# Designing a Nanobody Against the Acetyltransferase YjcF, Mutation by Mutation

The target is the putative N-acetyltransferase YjcF from Pseudomonadota, and the binder is a nanobody.

Target sequence: MKNKLNGAWNTFDALSPRDVHDLLKLRQDVFMLEQDCLFPEIDGNDPDTEHYLLRDAETGALAGAIRLSSSDDGAVRIGRVVVAQSHRGLGLGRDLMLAGMEKARQIAPSGQVHLSAQAHLEKFYASLGFRTVSEVYLEDDIPHIDMIASH

Starting nanobody: DVQLVESGGGLVQPGGSLRLSCAASGRPVSRGVNGWFRQAPGKEREFVVAITPTGDVYDAVSLEGRFTISRDNAKNTVYLQINSLRPEDTAVYYCASAVPKGFYELDNELFYAYWGQGTLVTVSS

Here is the predicted structure of the unmutated complex.
Amino acid sequence: MKNKLNGAWNTFDALSPRDVHDLLKLRQDVFMLEQDCLFPEIDGNDPDTEHYLLRDAETGALAGAIRLSSSDDGAVRIGRVVVAQSHRGLGLGRDLMLAGMEKARQIAPSGQVHLSAQAHLEKFYASLGFRTVSEVYLEDDIPHIDMIASH
Amino acid sequence: DVQLVESGGGLVQPGGSLRLSCAASGRPVSRGVNGWFRQAPGKEREFVVAITPTGDVYDAVSLEGRFTISRDNAKNTVYLQINSLRPEDTAVYYCASAVPKGFYELDNELFYAYWGQGTLVTVSS
Repeated sequence: MKNKLNGAWNTFDALSPRDVHDLLKLRQDVFMLEQDCLFPEIDGNDPDTEHYLLRDAETGALAGAIRLSSSDDGAVRIGRVVVAQSHRGLGLGRDLMLAGMEKARQIAPSGQVHLSAQAHLEKFYASLGFRTVSEVYLEDDIPHIDMIASH
Repeated sequence: DVQLVESGGGLVQPGGSLRLSCAASGRPVSRGVNGWFRQAPGKEREFVVAITPTGDVYDAVSLEGRFTISRDNAKNTVYLQINSLRPEDTAVYYCASAVPKGFYELDNELFYAYWGQGTLVTVSS
């Protein structure tokens, strides 16, 4: 029986110490340990961004998270989309992206949402309303494209 | 630069077993998400099983654990062991690989960047 999931947006300063611990542990477990990829996951930007934490309503486990930042020019950037190993196969990645796009609409109703995607994910992000706006480029030898969604 | 070649398909009897191989080149299998998908005649391609770089395994619940993924890093090869074969397992089986960087979904074929050409498994009645 699948438990209900509760999501909430928080500024960094509104996160409890437990929330911060759980968030960083999830990102470490997935982005660095599971993906076997050494990079500065804690990049200094978390204090100035907003965080969506998706929790299992019965156990309190952090099932997924997404980070959202905005700039003075009205651009919104979504990143750090992550789903816990225990909650995969449920379509939560799409749910996290939809939550991020709705939040972006609320804070920058005439702005655009930006992301950098691995090139083969173009169809996935297109299904969420993004369109490609760059040529393919390499980041860490992996093909990427820039994509934008408008409200 | 990444190439995947499946082998080991063929005709098998119901209740039998078969082991498929996916020989990879261009990237170590130990550093990717490796998955198996299948497409039965007249159906959409469906997820079977995947293994992460850390060795964690995800399988489709509907397949009742009859499908086991493994890898041999020295041979740069991923395997699919299929047990207790049924006629409905008749399909073209594809191996696939994803770069495990950033966001990905293990059971969504859109997240796999590299694909083999497939190997046919036929389970006779």

Residues are numbered sequentially along each chain. Structures and binding effects alike are computed here; nothing has been measured in a laboratory.

The site on the target mixes two kinds of surface. One is polar and charged: Glu34, Gln35, Asp36, Asp140 and Asp141 bring mostly negative charge, with Arg88 as a positive counterpoint. The other is greasier, built from Val81, Val83, Leu121, Phe124 and Ile142. In the starting model, the nanobody's CDR2 loop lies along Glu34 and Gln85, CDR1 offers Arg31 to Asp36, and the long CDR3 loop covers most of the rest, with Phe103, Leu110 and Phe111 all against Phe124.

## Gly102→Asn + Tyr104→Met

Can two neighbors in CDR3 change together? Gly102 makes a backbone hydrogen bond to target Gln35, while Tyr104 hydrogen-bonds to Glu34 and rests on Gln35. The mutant swaps in a polar side chain and a flexible, greasy one.

Predicted affinity falls, so the start remains the running best. The model of the mutant is too uncertain to read new contacts. Methionine cannot make tyrosine's hydrogen bond, which may contribute, but the two effects can't be separated.

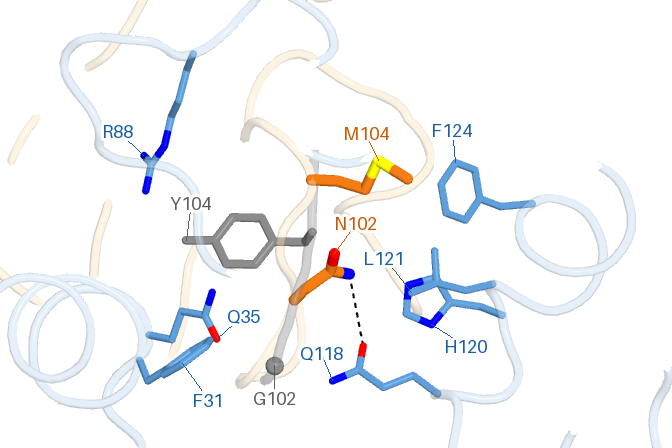
Gly102→Asn and Tyr104→Met, shown with target residues Gln35, Arg88 and Phe124 among others; old side chains are gray, new ones orange and the target's blue. Here and below, any dashes link polar atoms that lie close in one sampled model; the text follows the consensus of the predictions, so the two can differ.

## Asn108→Glu

What does a negative charge do at the edge of the interface? Asn108, in CDR3, only grazes target Phe124. Glutamate is slightly larger and brings a full charge.

This mutation is disfavored by the calculation, and the running best is unchanged. No reliable set of new contacts emerges. A charge near an aromatic ring is a possible cost, though the old contact was so slight that it explains little.

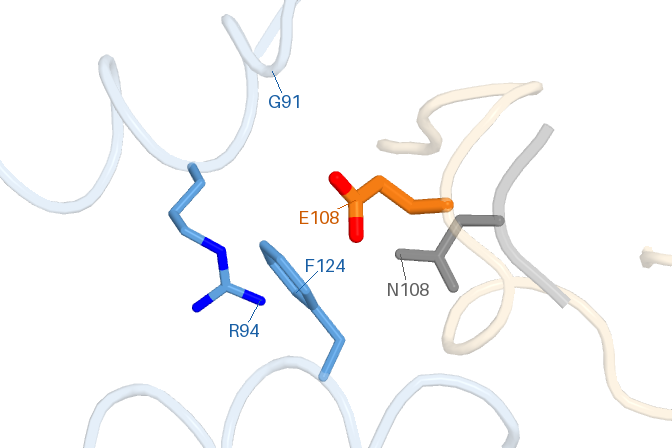
Asn108→Glu, with target residues Gly91, Arg94 and Phe124.

## Ala113→Thr

Is there room for a slightly bigger residue near the end of CDR3? Ala113 sits against target His120. Threonine adds a little bulk and a hydroxyl group.

Predicted affinity is much lower, and the mutant is dropped. Its placement is too unsure to say what Thr113 touches. The likeliest reading is that the added size fits poorly beside His120.

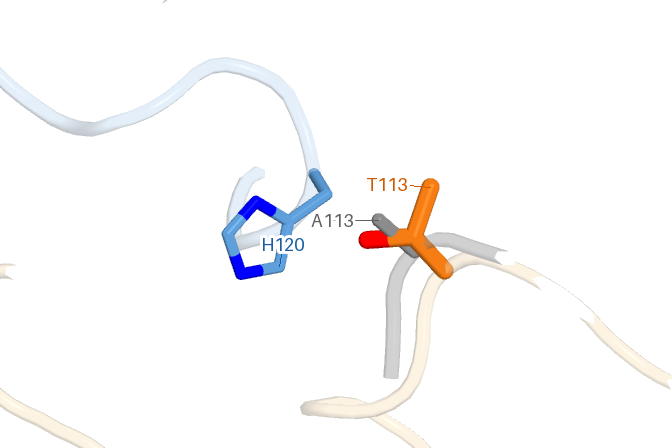
Ala113→Thr, with target residue His120.

## Pro100→Arg

With so much negative charge on the target, would another arginine help? Pro100, in CDR3, packs against Gln35. Arginine replaces a compact, rigid residue with a long, charged one.

The change is computed to be strongly unfavorable, so proline stays. The modelled pose is not firm enough to show where Arg100 goes. Losing proline's compact shape may matter more than gaining a charge.

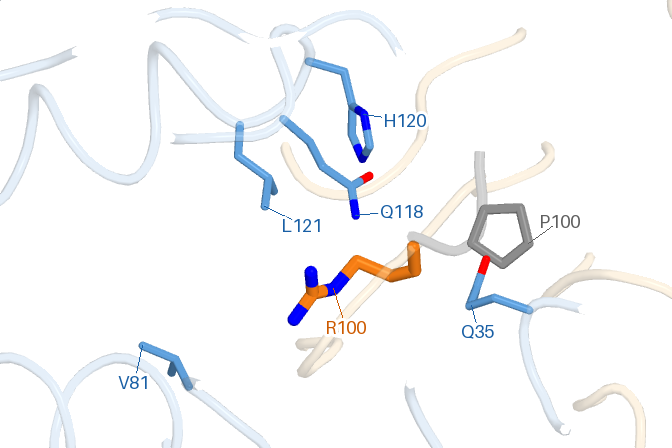
Pro100→Arg, with target residues Gln35, Val81, Gln118, His120 and Leu121.

## Phe111→Ala

How much does one aromatic ring matter? Phe111, in CDR3, packs on Leu121 and Phe124, and its backbone hydrogen-bonds to His120. Alanine removes the ring but leaves a backbone.

Predicted affinity falls steeply, and the running best holds. The mutant's contacts can't be read with confidence. The probable loss is greasy surface against Leu121 and Phe124.

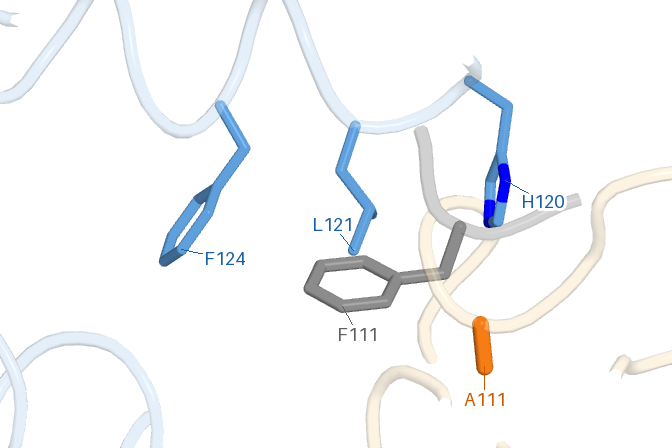
Phe111→Ala, with target residues His120, Leu121 and Phe124.

## Thr54→Trp

Could a large aromatic residue gain more surface in CDR2? Thr54 is a small residue lying against Glu34. Tryptophan is far bigger and mostly greasy.

The calculation disfavors this mutant by a wide margin, and Thr54 is retained. The new side chain has no dependable position. A bulky, largely nonpolar group is probably a poor match for a charged glutamate.

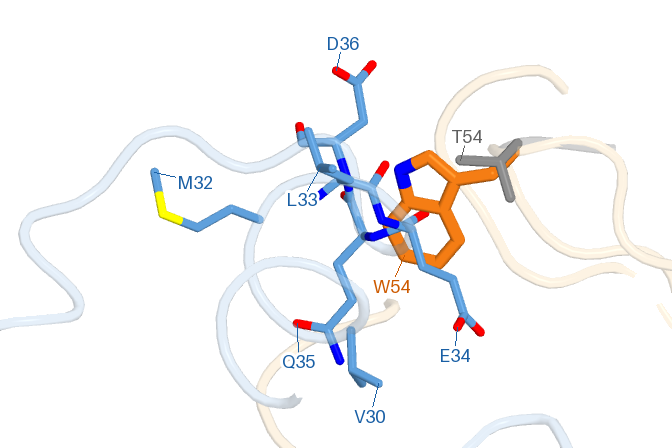
Thr54→Trp, laid onto the earlier design's pose, with target residues including Glu34, Gln35 and Asp36.

## Phe111→Trp

If position 111 faces greasy residues, is a larger ring an improvement? The phenylalanine still packs on Leu121 and Phe124, with its backbone bonded to His120. Tryptophan keeps the aromatic character and adds size.

Predicted affinity is lower, though the drop is smaller than with alanine. The running best does not change. The mutant's interface is again unresolved, but the pair of results suggests that both the ring and its size count.

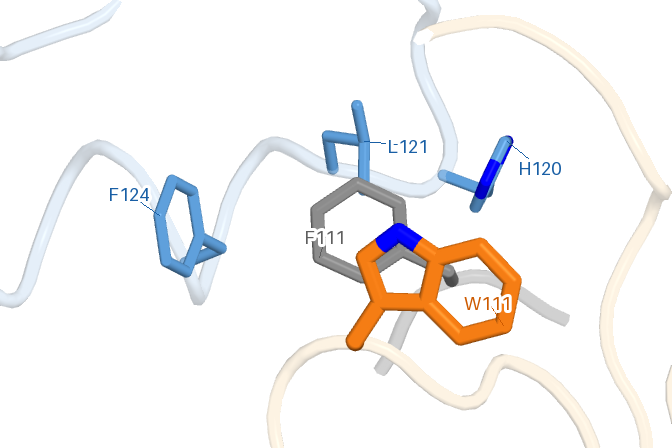
Phe111→Trp, with target residues His120, Leu121 and Phe124.

## Val99→Glu

Can the start of CDR3 carry a charge? Val99 packs on target Ile142, one greasy side chain against another. Glutamate puts a negative charge there instead.

The mutation is computed to be unfavorable, and valine is kept. No trustworthy contacts can be listed for Glu99. A charged group is a natural mismatch for isoleucine, and Asp140 and Asp141 lie close by in the target's sequence.

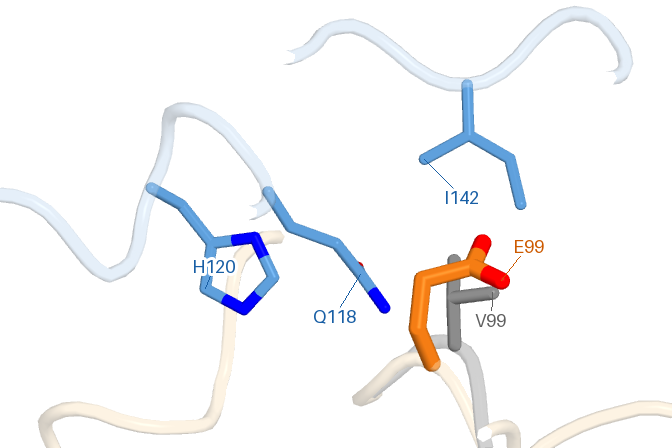
Val99→Glu, laid onto the earlier design's pose, with target residues Gln118, His120 and Ile142.

## Tyr112→Ser

Does a residue with hardly any contact still matter? Tyr112, late in CDR3, comes only just within reach of His120. Serine keeps a hydroxyl group but loses the ring.

Predicted affinity drops sharply, so the mutant is set aside. Its model gives no clear view of the interface. The faint contact with His120 does not account for such a large effect; the ring may instead support the loop.

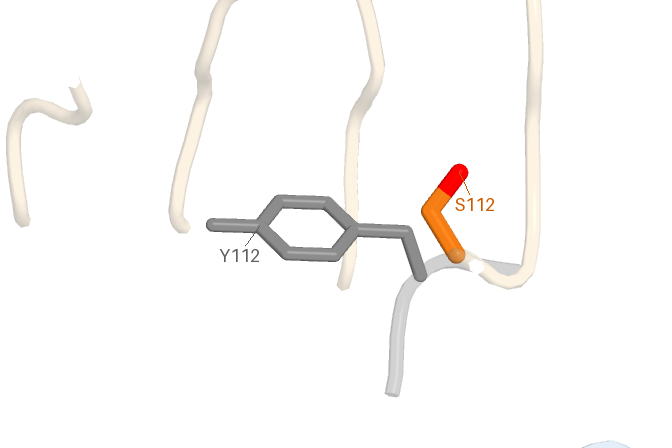
Tyr112→Ser, laid onto the earlier design's pose, with no target residue close enough to be drawn.

## Tyr112→Asn

Would a different polar residue do better at the same place? The running best still has Tyr112 just brushing His120. Asparagine is larger than serine, but also lacks an aromatic ring.

This too is strongly disfavored by the calculation, leaving tyrosine in place. The contacts of Asn112 remain undefined. Both replacements remove the ring, so its loss is the simplest shared explanation.

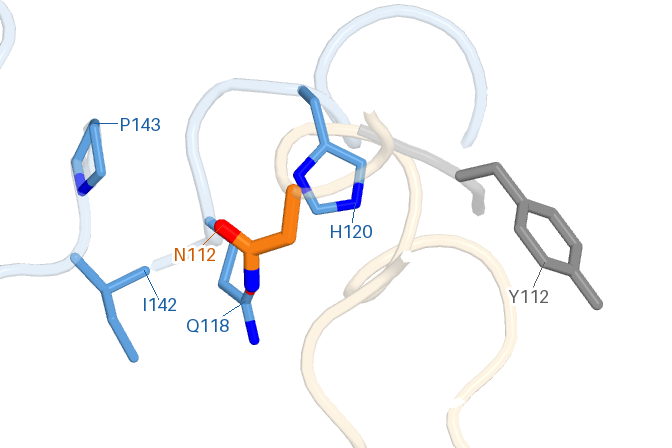
Tyr112→Asn, laid onto the earlier design's pose, with target residues Gln118, His120, Ile142 and Pro143.

## Val99→Leu

If a charge is one extreme at position 99, what about a purely greasy change? Val99 sits on Ile142, and leucine is just one carbon larger.

Predicted affinity falls here as well, and the running best stands. The pose is too poorly defined to compare contacts. Since leucine is as nonpolar as valine, size or shape is the likelier problem.

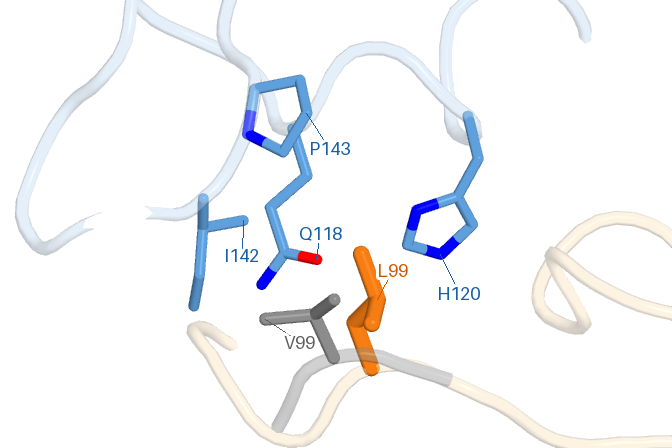
Val99→Leu, with target residues Gln118, His120, Ile142 and Pro143.

## Thr52→Gly + Lys101→Arg

What happens when CDR2 loses a side chain while CDR3 exchanges one positive charge for another? Thr52 packs on Glu34. Lys101 forms a salt bridge with Asp140, rests on Ile142 and makes a backbone hydrogen bond to Gln118.

Predicted affinity rises by a large margin, and this mutant becomes the running best. Arg101 keeps the salt bridge and now packs on Cys37 and Gln118, while Gly52 has no steady contact. Elsewhere Phe103 gains Met97 and Tyr58 loses Arg88. Arginine's broader charged group may help, but the pair was not split, so the credit is shared.

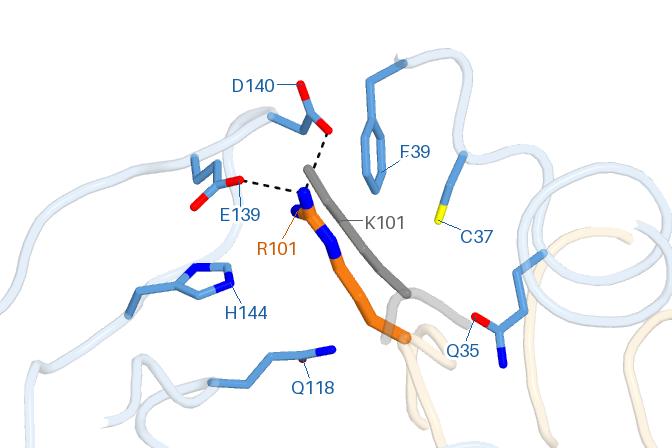
The Lys101→Arg part of the double mutant, with target residues including Cys37, Gln118 and Asp140.

## Val57→Thr + Arg101→Lys

Does lysine work at 101 now that Gly52 is in place? Arg101 pairs with Asp140 and packs on Cys37 and Gln118. Val57, in CDR2, has no steady contact, and its mutation to threonine makes it more polar.

The combination is computed to be unfavorable, so Arg101 and Val57 stay. Lys101 touches Cys37 and Ile142 and regains the backbone hydrogen bond to Gln118, but its salt bridge is gone. Arg31 and Asp56 gain hydrogen bonds, to the backbone of Glu34 and to Gln85, while Pro100 loses Gln35 and Phe103 loses Met97. The missing charge pair is a plausible cost, though Thr57 may share the blame.

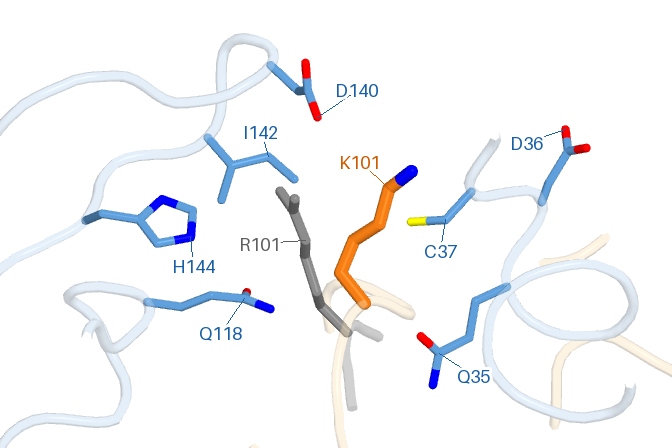
The Arg101→Lys part of the double mutant, with target residues including Cys37, Gln118, Asp140 and Ile142.

## Pro100→Gln

Could a neutral polar residue succeed Pro100? The proline packs on Gln35, and glutamine might reach further.

Predicted affinity is far lower, and proline is kept. Yet Gln100 still packs on Gln35 and adds a hydrogen bond to Glu34, while Asp56 gains one to Gln85. Tyr104 loses its hydrogen bond to Arg88. These contacts don't explain so large a fall; losing proline's rigidity is one possibility.

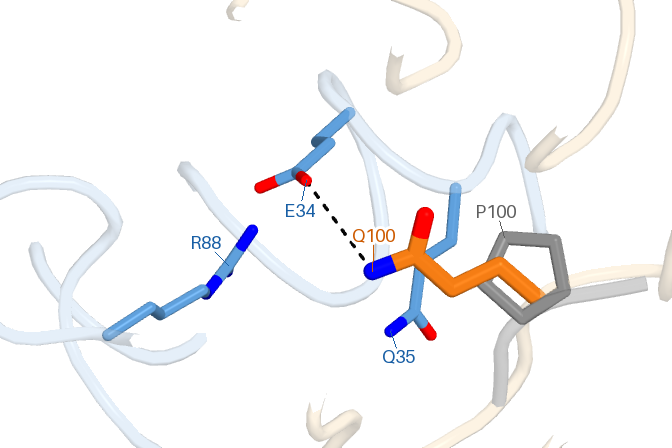
Pro100→Gln, with target residues Glu34, Gln35 and Arg88.

## Gly102→Lys

Can position 102 carry a long, positively charged side chain? Gly102 has none, and meets Gln35 through its backbone.

The calculation strongly disfavors the mutant, and glycine remains. Where Lys102 would settle is unclear. The added bulk probably disturbs a close backbone contact.

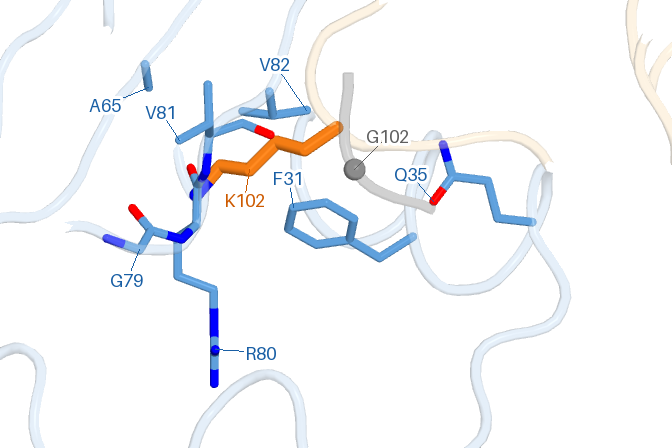
Gly102→Lys, laid onto the earlier design's pose, with target residues including Gln35, Val81 and Val82.

## Leu106→Pro

Can a residue that touches nothing affect binding? Leu106, in the middle of CDR3, has no steady target contact. Proline is more compact and restricts the backbone.

Predicted affinity is higher, and Pro106 joins the running best. It makes no steady contact itself. Tyr58 regains Arg88, while Phe103 loses Met97 and Tyr104 loses its hydrogen bond to Glu34. A stiffer loop may be the benefit, since the contacts show no clear gain.

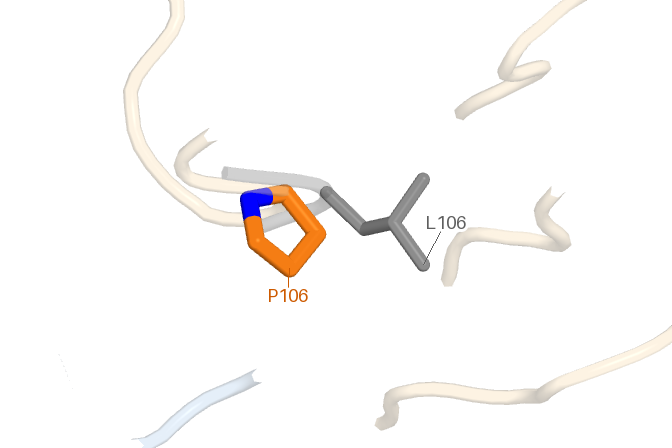
Leu106→Pro, with no target residue close enough to be drawn.

## Tyr104→Trp

Is a larger ring welcome at position 104? In the running best, Tyr104 packs on Arg88. Tryptophan offers a wider aromatic face but gives up the tyrosine hydroxyl.

The mutation is favored by the calculation and is carried forward. Trp104 stays on Arg88, where Pro106 now joins it, and Arg27 hydrogen-bonds to the backbone of Asp141. Pro100 loses its packing on Gln35. Broad aromatic surface suits arginine's flat charged group, which probably helps.

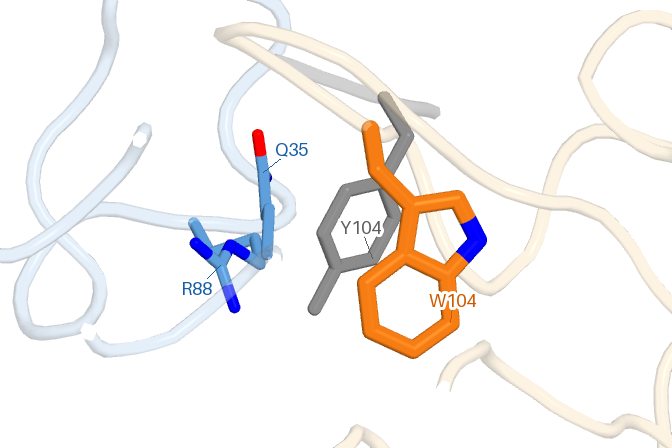
Tyr104→Trp, with target residues Gln35 and Arg88.

## The final design

The last mutant is the overall best, with predicted affinity far above the start. It carries Thr52→Gly, Lys101→Arg, Tyr104→Trp and Leu106→Pro.

Final nanobody: DVQLVESGGGLVQPGGSLRLSCAASGRPVSRGVNGWFRQAPGKEREFVVAIGPTGDVYDAVSLEGRFTISRDNAKNTVYLQINSLRPEDTAVYYCASAVPRGFWEPDNELFYAYWGQGTLVTVSS

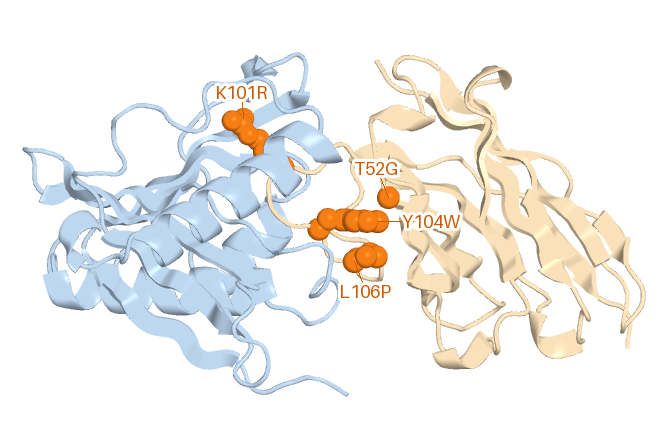
The whole final complex, with the target pale blue, the binder pale orange and the side chains that differ from the start as orange spheres.

## What this target wants from a binder

The predictions favor a CDR3 that is greasy where the target is greasy. Position 111 wants phenylalanine, as alanine and tryptophan both score lower, and Phe103 and Leu110 cover the same region around Phe124. Position 99 wants valine against Ile142, neither charged nor larger. Position 112 appears to need its aromatic ring, despite little direct contact.

Around Arg88, the predictions favor a broad aromatic residue at 104, with proline at 106. At 101 they lean toward arginine over lysine, near Asp140 and Cys37, though that residue was only ever changed alongside another. The same doubt covers glycine at 52. Arg31, never varied, pairs with Asp36 in the final model.

Some places seem to call for restraint. The predictions favor small residues at 54 and 113, glycine at 102, where the backbone does the work, and proline at 100, where both longer polar replacements fare badly. Glutamate at 108 is also best avoided. The broader lesson is that extra bulk or an extra hydrogen bond is no guarantee of a better predicted binder: shape and loop support seem to matter as much.